Student: An arginine on a target strand, paired with acidic side chains from the binder, marks this site on a pyridoxamine 5'-phosphate oxidase putative domain-containing protein from Burkholderiales. The design is a helical minibinder of 74 residues.

Target sequence: MNIPTPASLLSPELIAMMDKGVSVNVSSCSLELRPSIMRAVGSAITAGCQTVTVYVSRPQSRQLIQDIATTGRIAVVFSEPATHRTVQIKASGARIRCAEPSDEAALARYLASMEQEVERVGYGPAFTRAMLAHRLEDVVAISFEPSQAFDQTPGPRAGTALNPRPSSAA

Starting binder: NEEFEKAIKAFALVAMADTEEERKKALDFAEKAFKDDKEIQELVKKARESGEKGIQKLSNILIHILKEAEFEEF

In silico complex, binder last:
Amino acid sequence: MNIPTPASLLSPELIAMMDKGVSVNVSSCSLELRPSIMRAVGSAITAGCQTVTVYVSRPQSRQLIQDIATTGRIAVVFSEPATHRTVQIKASGARIRCAEPSDEAALARYLASMEQEVERVGYGPAFTRAMLAHRLEDVVAISFEPSQAFDQTPGPRAGTALNPRPSSAA
Amino acid sequence: NEEFEKAIKAFALVAMADTEEERKKALDFAEKAFKDDKEIQELVKKARESGEKGIQKLSNILIHILKEAEFEEF
Repeated sequence: MNIPTPASLLSPELIAMMDKGVSVNVSSCSLELRPSIMRAVGSAITAGCQTVTVYVSRPQSRQLIQDIATTGRIAVVFSEPATHRTVQIKASGARIRCAEPSDEAALARYLASMEQEVERVGYGPAFTRAMLAHRLEDVVAISFEPSQAFDQTPGPRAGTALNPRPSSAA
Repeated sequence: NEEFEKAIKAFALVAMADTEEERKKALDFAEKAFKDDKEIQELVKKARESGEKGIQKLSNILIHILKEAEFEEF
């Protein structure tokens, strides 16, 4: 019996999709099971595909940030605007930090990629820049290792749990 | 508006549910929030019978409702 790792839950194709600028919605809950949710302004996957980082803007995300800080629980939905390919991931032990200047490259890469994705569904870059608008000093980075994943693409496989895959050596 | 706020809350409750008690709470909320939606009522009924698999199908419908609304707020 293998203990699942984050890299073993996500196929290379899903990792490639998640590493683009796609629609990202982040959820958590309080200890009293009061839910919170917010759109991320960025996302990235670290080398080795073990850690997912999502970025949220603090002024719009205060309840979400407090809930994650309190419970460590997180669920994130990644969805390509044009294809509706969708994966939902869940984890515990999520960690929060303020964004740093070194995060600017990831935020910029996400924005540029998301502009392309949103353009495919009929909205220009000004729309996308407004949707993802933030100031770096307002951004919080939330990092976690996925422990559950579900295919949520519309269709007959919707809601299917993704099973751990054998890890391959890099 | 109020209907989208209900959908947001229902989705987040469904998404966060890990225990049988949490799933029941999420399903109870969705049942009340979408009282007049026949498709969602059927999904709630199936989710009560099928556990995790049923709740993930409900999650799928709620995700799509939120995605369709996502670009309308701007």

Tutor: That is the target's Arg73. Every structure and binding outcome here is computed, and none is measured.

Student: What does M16L+Q56P+S59A do to the binder?

Tutor: The modelled interface improves, making this mutant the parent, the design that further mutations build on. In helix 1, Leu16 keeps most of methionine's contacts around target Arg73 and adds a backbone hydrogen bond to target Lys90. In helix 4, Pro56 stays against target Phe150, while Ala59 remains marginal. No mutation can be credited alone.

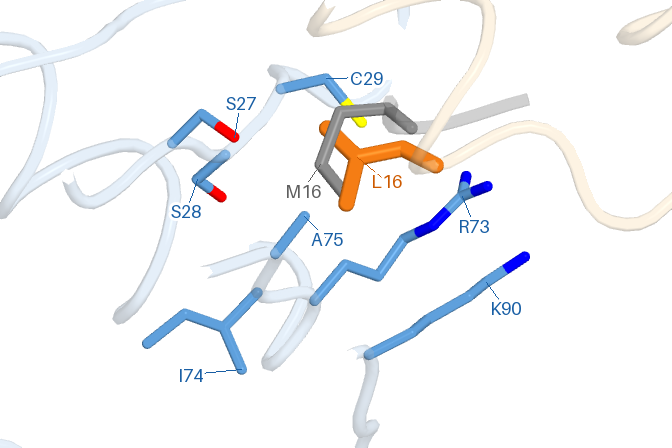
M16L beside target Cys29, Arg73 and Lys90, with the old side chain gray, the new one orange and target residues blue. In every panel, a dashed line is a polar contact in that particular model; the text counts only contacts that most of the models share.

Student: And K67E, in helix 4?

Tutor: It is predicted to be harmless but no help, so the parent stays. Glutamate hydrogen-bonds to target Ser79 and Thr86 as lysine does, suggesting that these hydroxyls accept either charge.

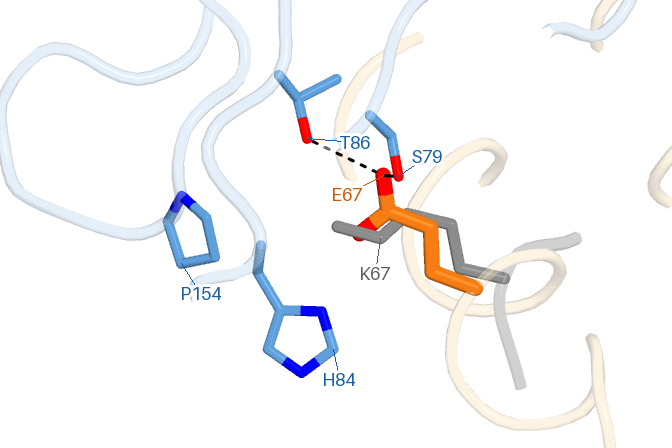
K67E near target Ser79, His84 and Thr86.

Student: What about I8K, in helix 1?

Tutor: This mutant is expected to be a stronger binder and becomes the parent. Lysine rests against target Ile37, as isoleucine does, so the contacts leave the gain unexplained.

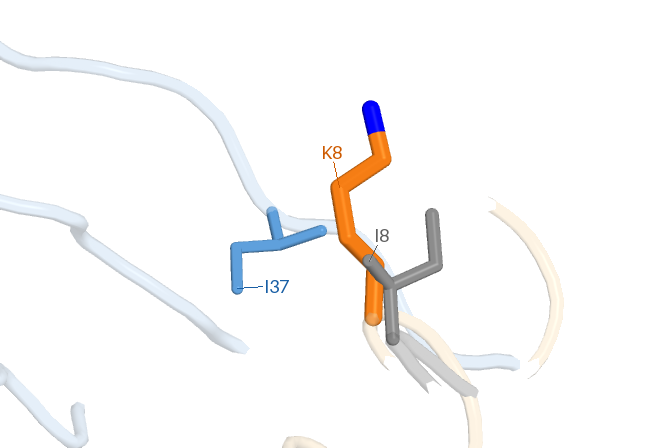
I8K beside target Ile37.

Student: How does A59L fare?

Tutor: The modelled interface deteriorates sharply, and Ala59 stays. Leucine still only grazes target Gln88 and Gln152, while binder Pro56 and Asn60 lose packing against target Phe150 and Gln152, respectively. The extra bulk may unseat helix 4.

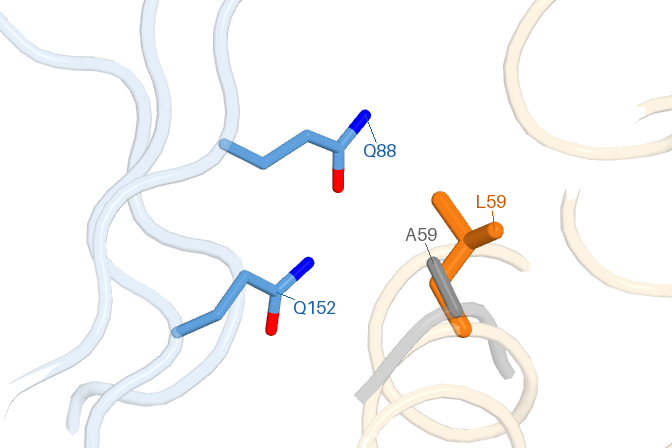
A59L near target Gln88 and Gln152.

Student: What happens with F11W, in helix 1?

Tutor: Predicted binding is about the same, so the parent keeps Phe11. The larger ring retains target Val77 and reaches Ser27, Ala75 and Val76 but leaves Gln88. Covering more of these strands brings no clear benefit here.

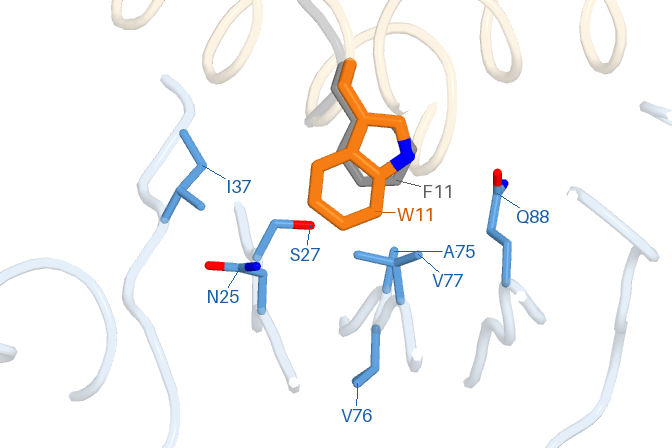
F11W among target Ser27, Ala75, Val76, Val77 and Gln88.

Student: And I63S, in helix 4?

Tutor: It is predicted to be very harmful and is dropped. Isoleucine sits against target Val77 and Gln152, whereas small, polar serine scarcely reaches the latter. Binder Phe71 also loses target Pro81 and Met131, so nonpolar bulk at 63 probably helps seat the helix.

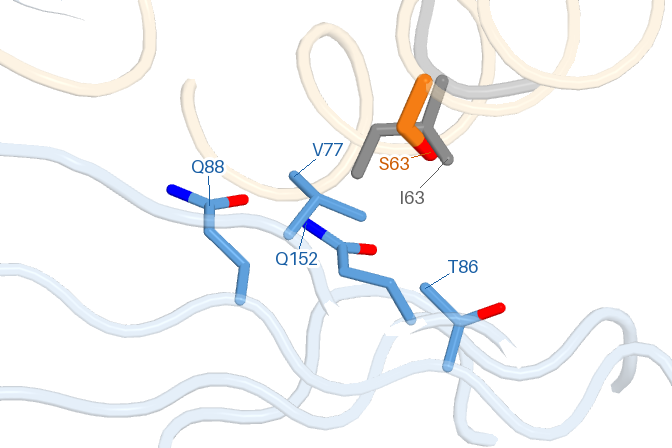
I63S near target Val77 and Gln152.

Student: What comes of A12R+K57E+N60Q?

Tutor: This mutant is expected to be a far weaker binder, and the parent stands. In the parent, Ala12 touches target Pro35, while Lys57 and Asn60 hydrogen-bond to target Ala158 and Gln152, respectively. The mutant cannot be placed reliably, so its contacts are unknown. Crowding by arginine is only one possible cause.

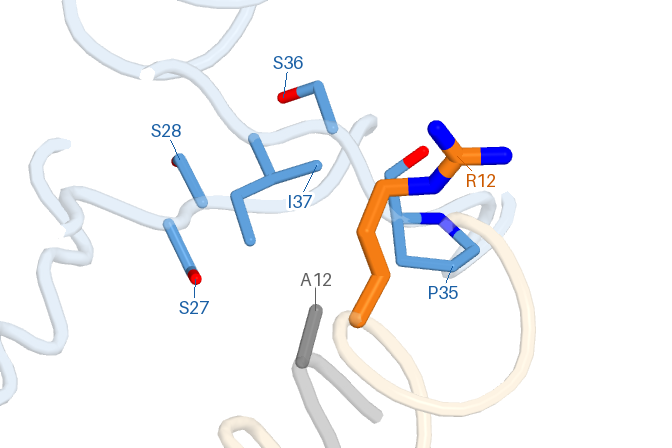
A12R with target Pro35, Ser36 and Ile37.

Student: How about K9E+A12S+L16Y?

Tutor: The modelled interface holds level, and none is kept. Glu9 and Ser12 still touch target Pro35, and serine bonds to the backbone of target Ser36. Tyr16 gains a hydrogen bond to target Arg73 but leaves Ile74 and Ala75. Binder Lys67 also loses target Ser79, so gains and losses may cancel.

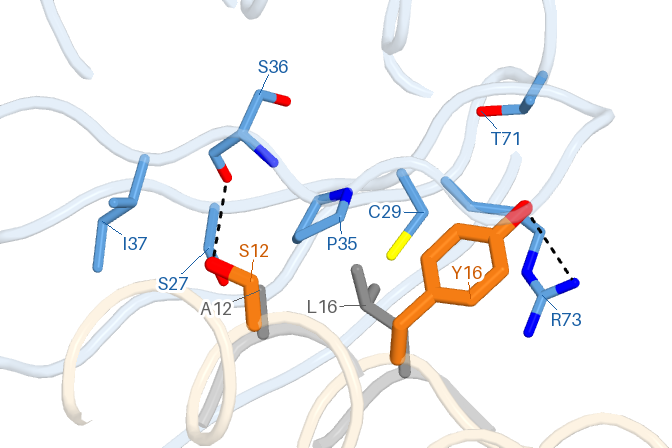
L16Y and A12S near target Pro35, Ser36 and Arg73.

Student: What does F71W do, late in helix 4?

Tutor: It is predicted to be neutral, leaving the parent unchanged. Tryptophan stays on the target's hydrophobic patch at Pro81, Val118, Tyr123 and Phe127, but loses Val121 and Met131. A bigger ring seems to offer nothing extra there.

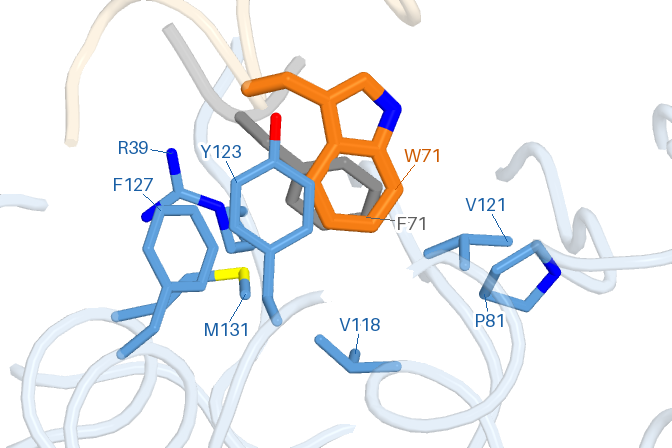
F71W beside target Pro81, Val118, Tyr123 and Phe127.

Student: And F11W+P56Q+F71I+F74Q?

Tutor: Together they are predicted to be helpful, and this becomes the parent. Trp11 spreads over target Asn25, Ser27, Ile37, Val76 and Val77 and hydrogen-bonds to Gln88. The restored Gln56 adds side-chain bonds, impossible for proline, to target Gln88 and Gln152. Ile71 covers less of the hydrophobic patch, while terminal Gln74 keeps phenylalanine's contacts and bonds to the backbone of target Met131. Since F11W alone is neutral, the gain seems to need some of the others.

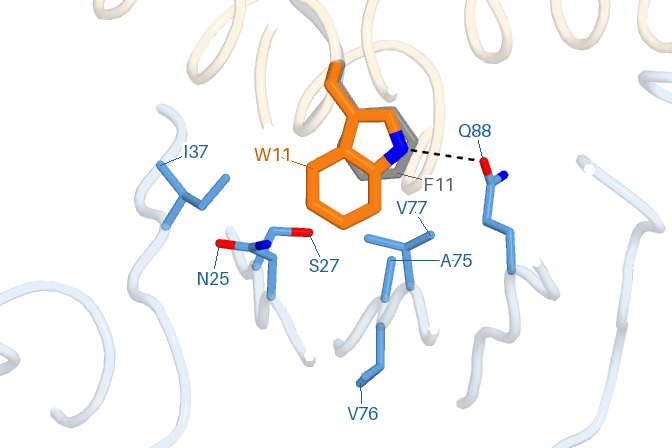
F11W among target Asn25, Ile37, Val77 and Gln88.

Student: What follows from W11I+A15T+A17W+Q56H?

Tutor: The modelled interface deteriorates, so these are discarded. Ile11 merely brushes target Ile37, giving up the ring's broad coverage, and His56 lacks glutamine's side-chain hydrogen bonds. Thr15 shifts its backbone bond from target Lys90 to Gln88, and Trp17, in a loop, adds no contact. The losses at 11 and 56 are plausible causes, though neither is isolated.

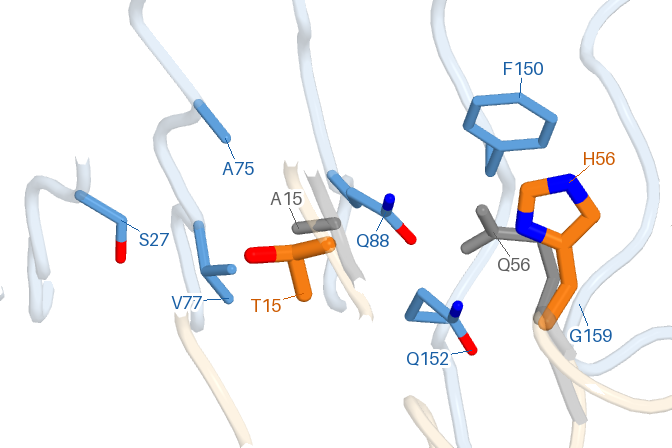
Q56H and A15T near target Gln88, Phe150 and Gln152.

Student: And L66K, in helix 4?

Tutor: A weaker binder is expected, so Leu66 remains. Leucine lies against target Ile37, whereas lysine finds no lasting partner, and binder Trp11 loses that isoleucine too. A charge probably suits this nonpolar spot poorly.

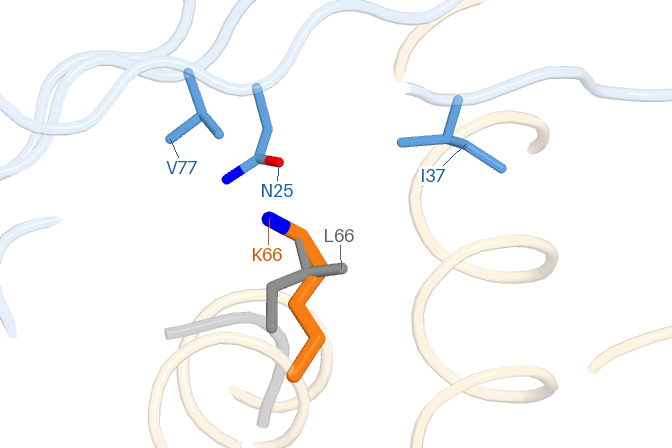
L66K near target Asn25, Ile37 and Val77.

Student: How does K57R+K67L+I71F compare?

Tutor: Predicted binding hardly changes, and the parent is retained. Arg57 bonds to the target backbone at Gly155 and Ala158, and Phe71 regains target Val118 and Val121. Leu67, however, cannot make lysine's hydrogen bonds to target Ser79, Glu80 and His84, which may offset those gains.

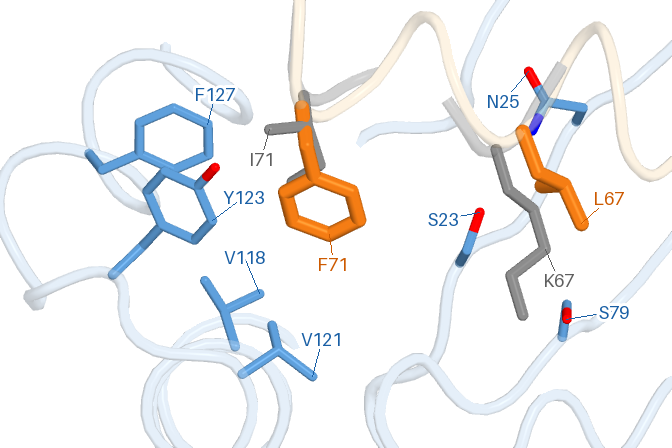
I71F and K67L near target Ser79, Val118, Val121 and Tyr123.

Student: What about K8A+E22D+Q74L?

Tutor: The set is predicted to be harmful and is not kept. Ala8 still touches target Ile37, and Asp22, in helix 2, preserves the salt bridge to target Arg73. Leu74 keeps its packing but loses the bond to target Met131's backbone. That loss may matter, as may removing Lys8, which helps on its own relative to isoleucine.

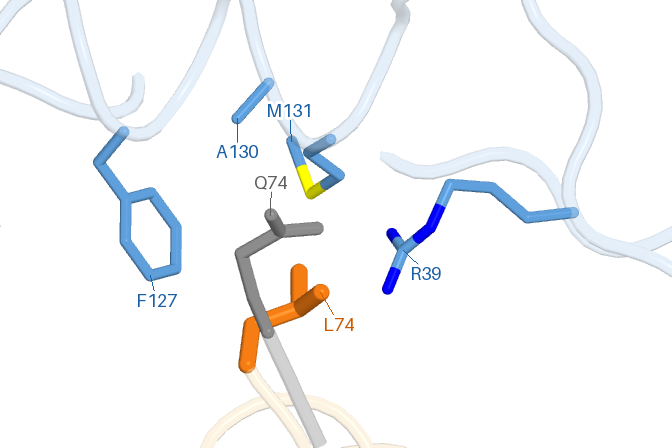
Q74L beside target Phe127 and Met131.

Student: And L16Y by itself?

Tutor: It is predicted to be harmless, with no gain, so Leu16 stays. Tyrosine trades target Ser27, Ile74 and Ala75 for Leu33 and a side-chain hydrogen bond to Arg73, apparently an even exchange.

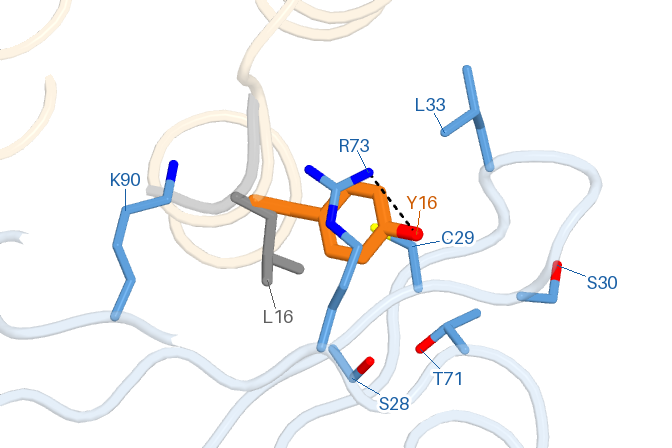
L16Y near target Cys29, Leu33 and Arg73.

Student: What does A15V+E22Q+Q74I do?

Tutor: The modelled interface deteriorates, and the parent stands. Uncharged Gln22 loses the salt bridge to target Arg73, and Ile74 the bond to target Met131. Val15 reaches target Gln88, but binder Leu16 and Ala17 lose their backbone bonds to target Lys90. Any of these could contribute.

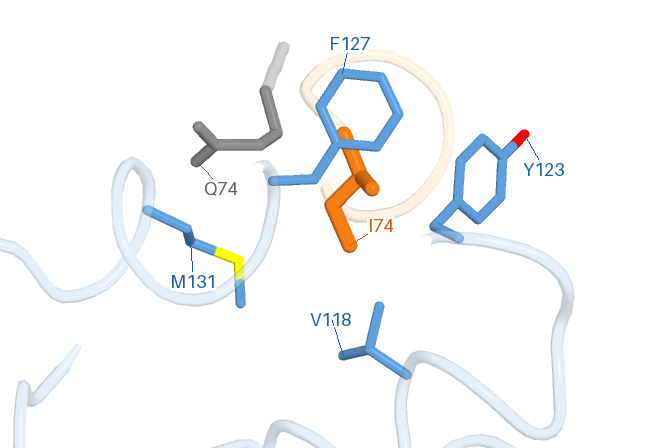
Q74I near target Tyr123, Phe127 and Met131, with the old binder laid onto the new pose.

Student: Which design comes out best overall?

Tutor: The current parent, carrying I8K+F11W+M16L+S59A+F71I+F74Q. It is expected to be a far stronger binder than the start, and its interface is predicted with confidence.

Final binder: NEEFEKAKKAWALVALADTEEERKKALDFAEKAFKDDKEIQELVKKARESGEKGIQKLANILIHILKEAEIEEQ

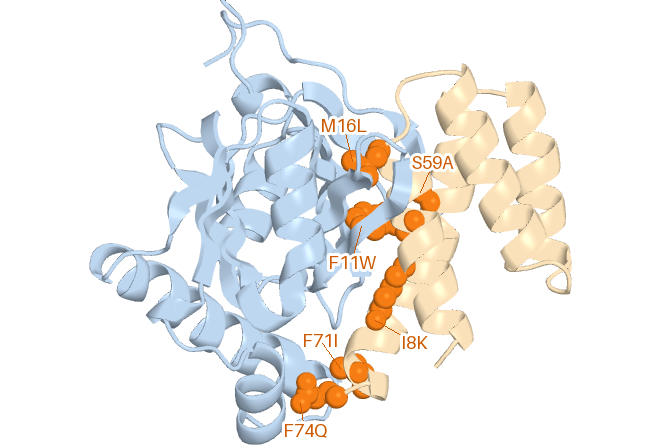
The final complex, with the target pale blue, the binder pale orange and side chains that differ from the start as orange spheres.

Student: So what does this target want from a binder?

Tutor: The predictions favor nonpolar cover for the target's strands: an aromatic ring at binder position 11, leucine or tyrosine at 16, isoleucine at 63 and leucine at 66. Position 71 takes hydrophobic side chains of varied size against target Tyr123 and Phe127.

Around that core, they favor polar partners. Acidic binder residues at 18 and 22 meet target Arg73, and the backbone from 15 to 17 meets target Lys90. Binder Gln56 and Asn60 bond to target Gln152, and binder Gln74 to target Met131, though none of these is tested alone. Lysine is preferred to isoleucine at 8, and 67 accepts either charge.

They disfavor leucine's bulk at 59, a small polar residue at 63 and lysine at 66. Less certainly, since the mutations come in groups, they also argue against arginine at 12, branched residues at 15 and aliphatic replacements for Gln74.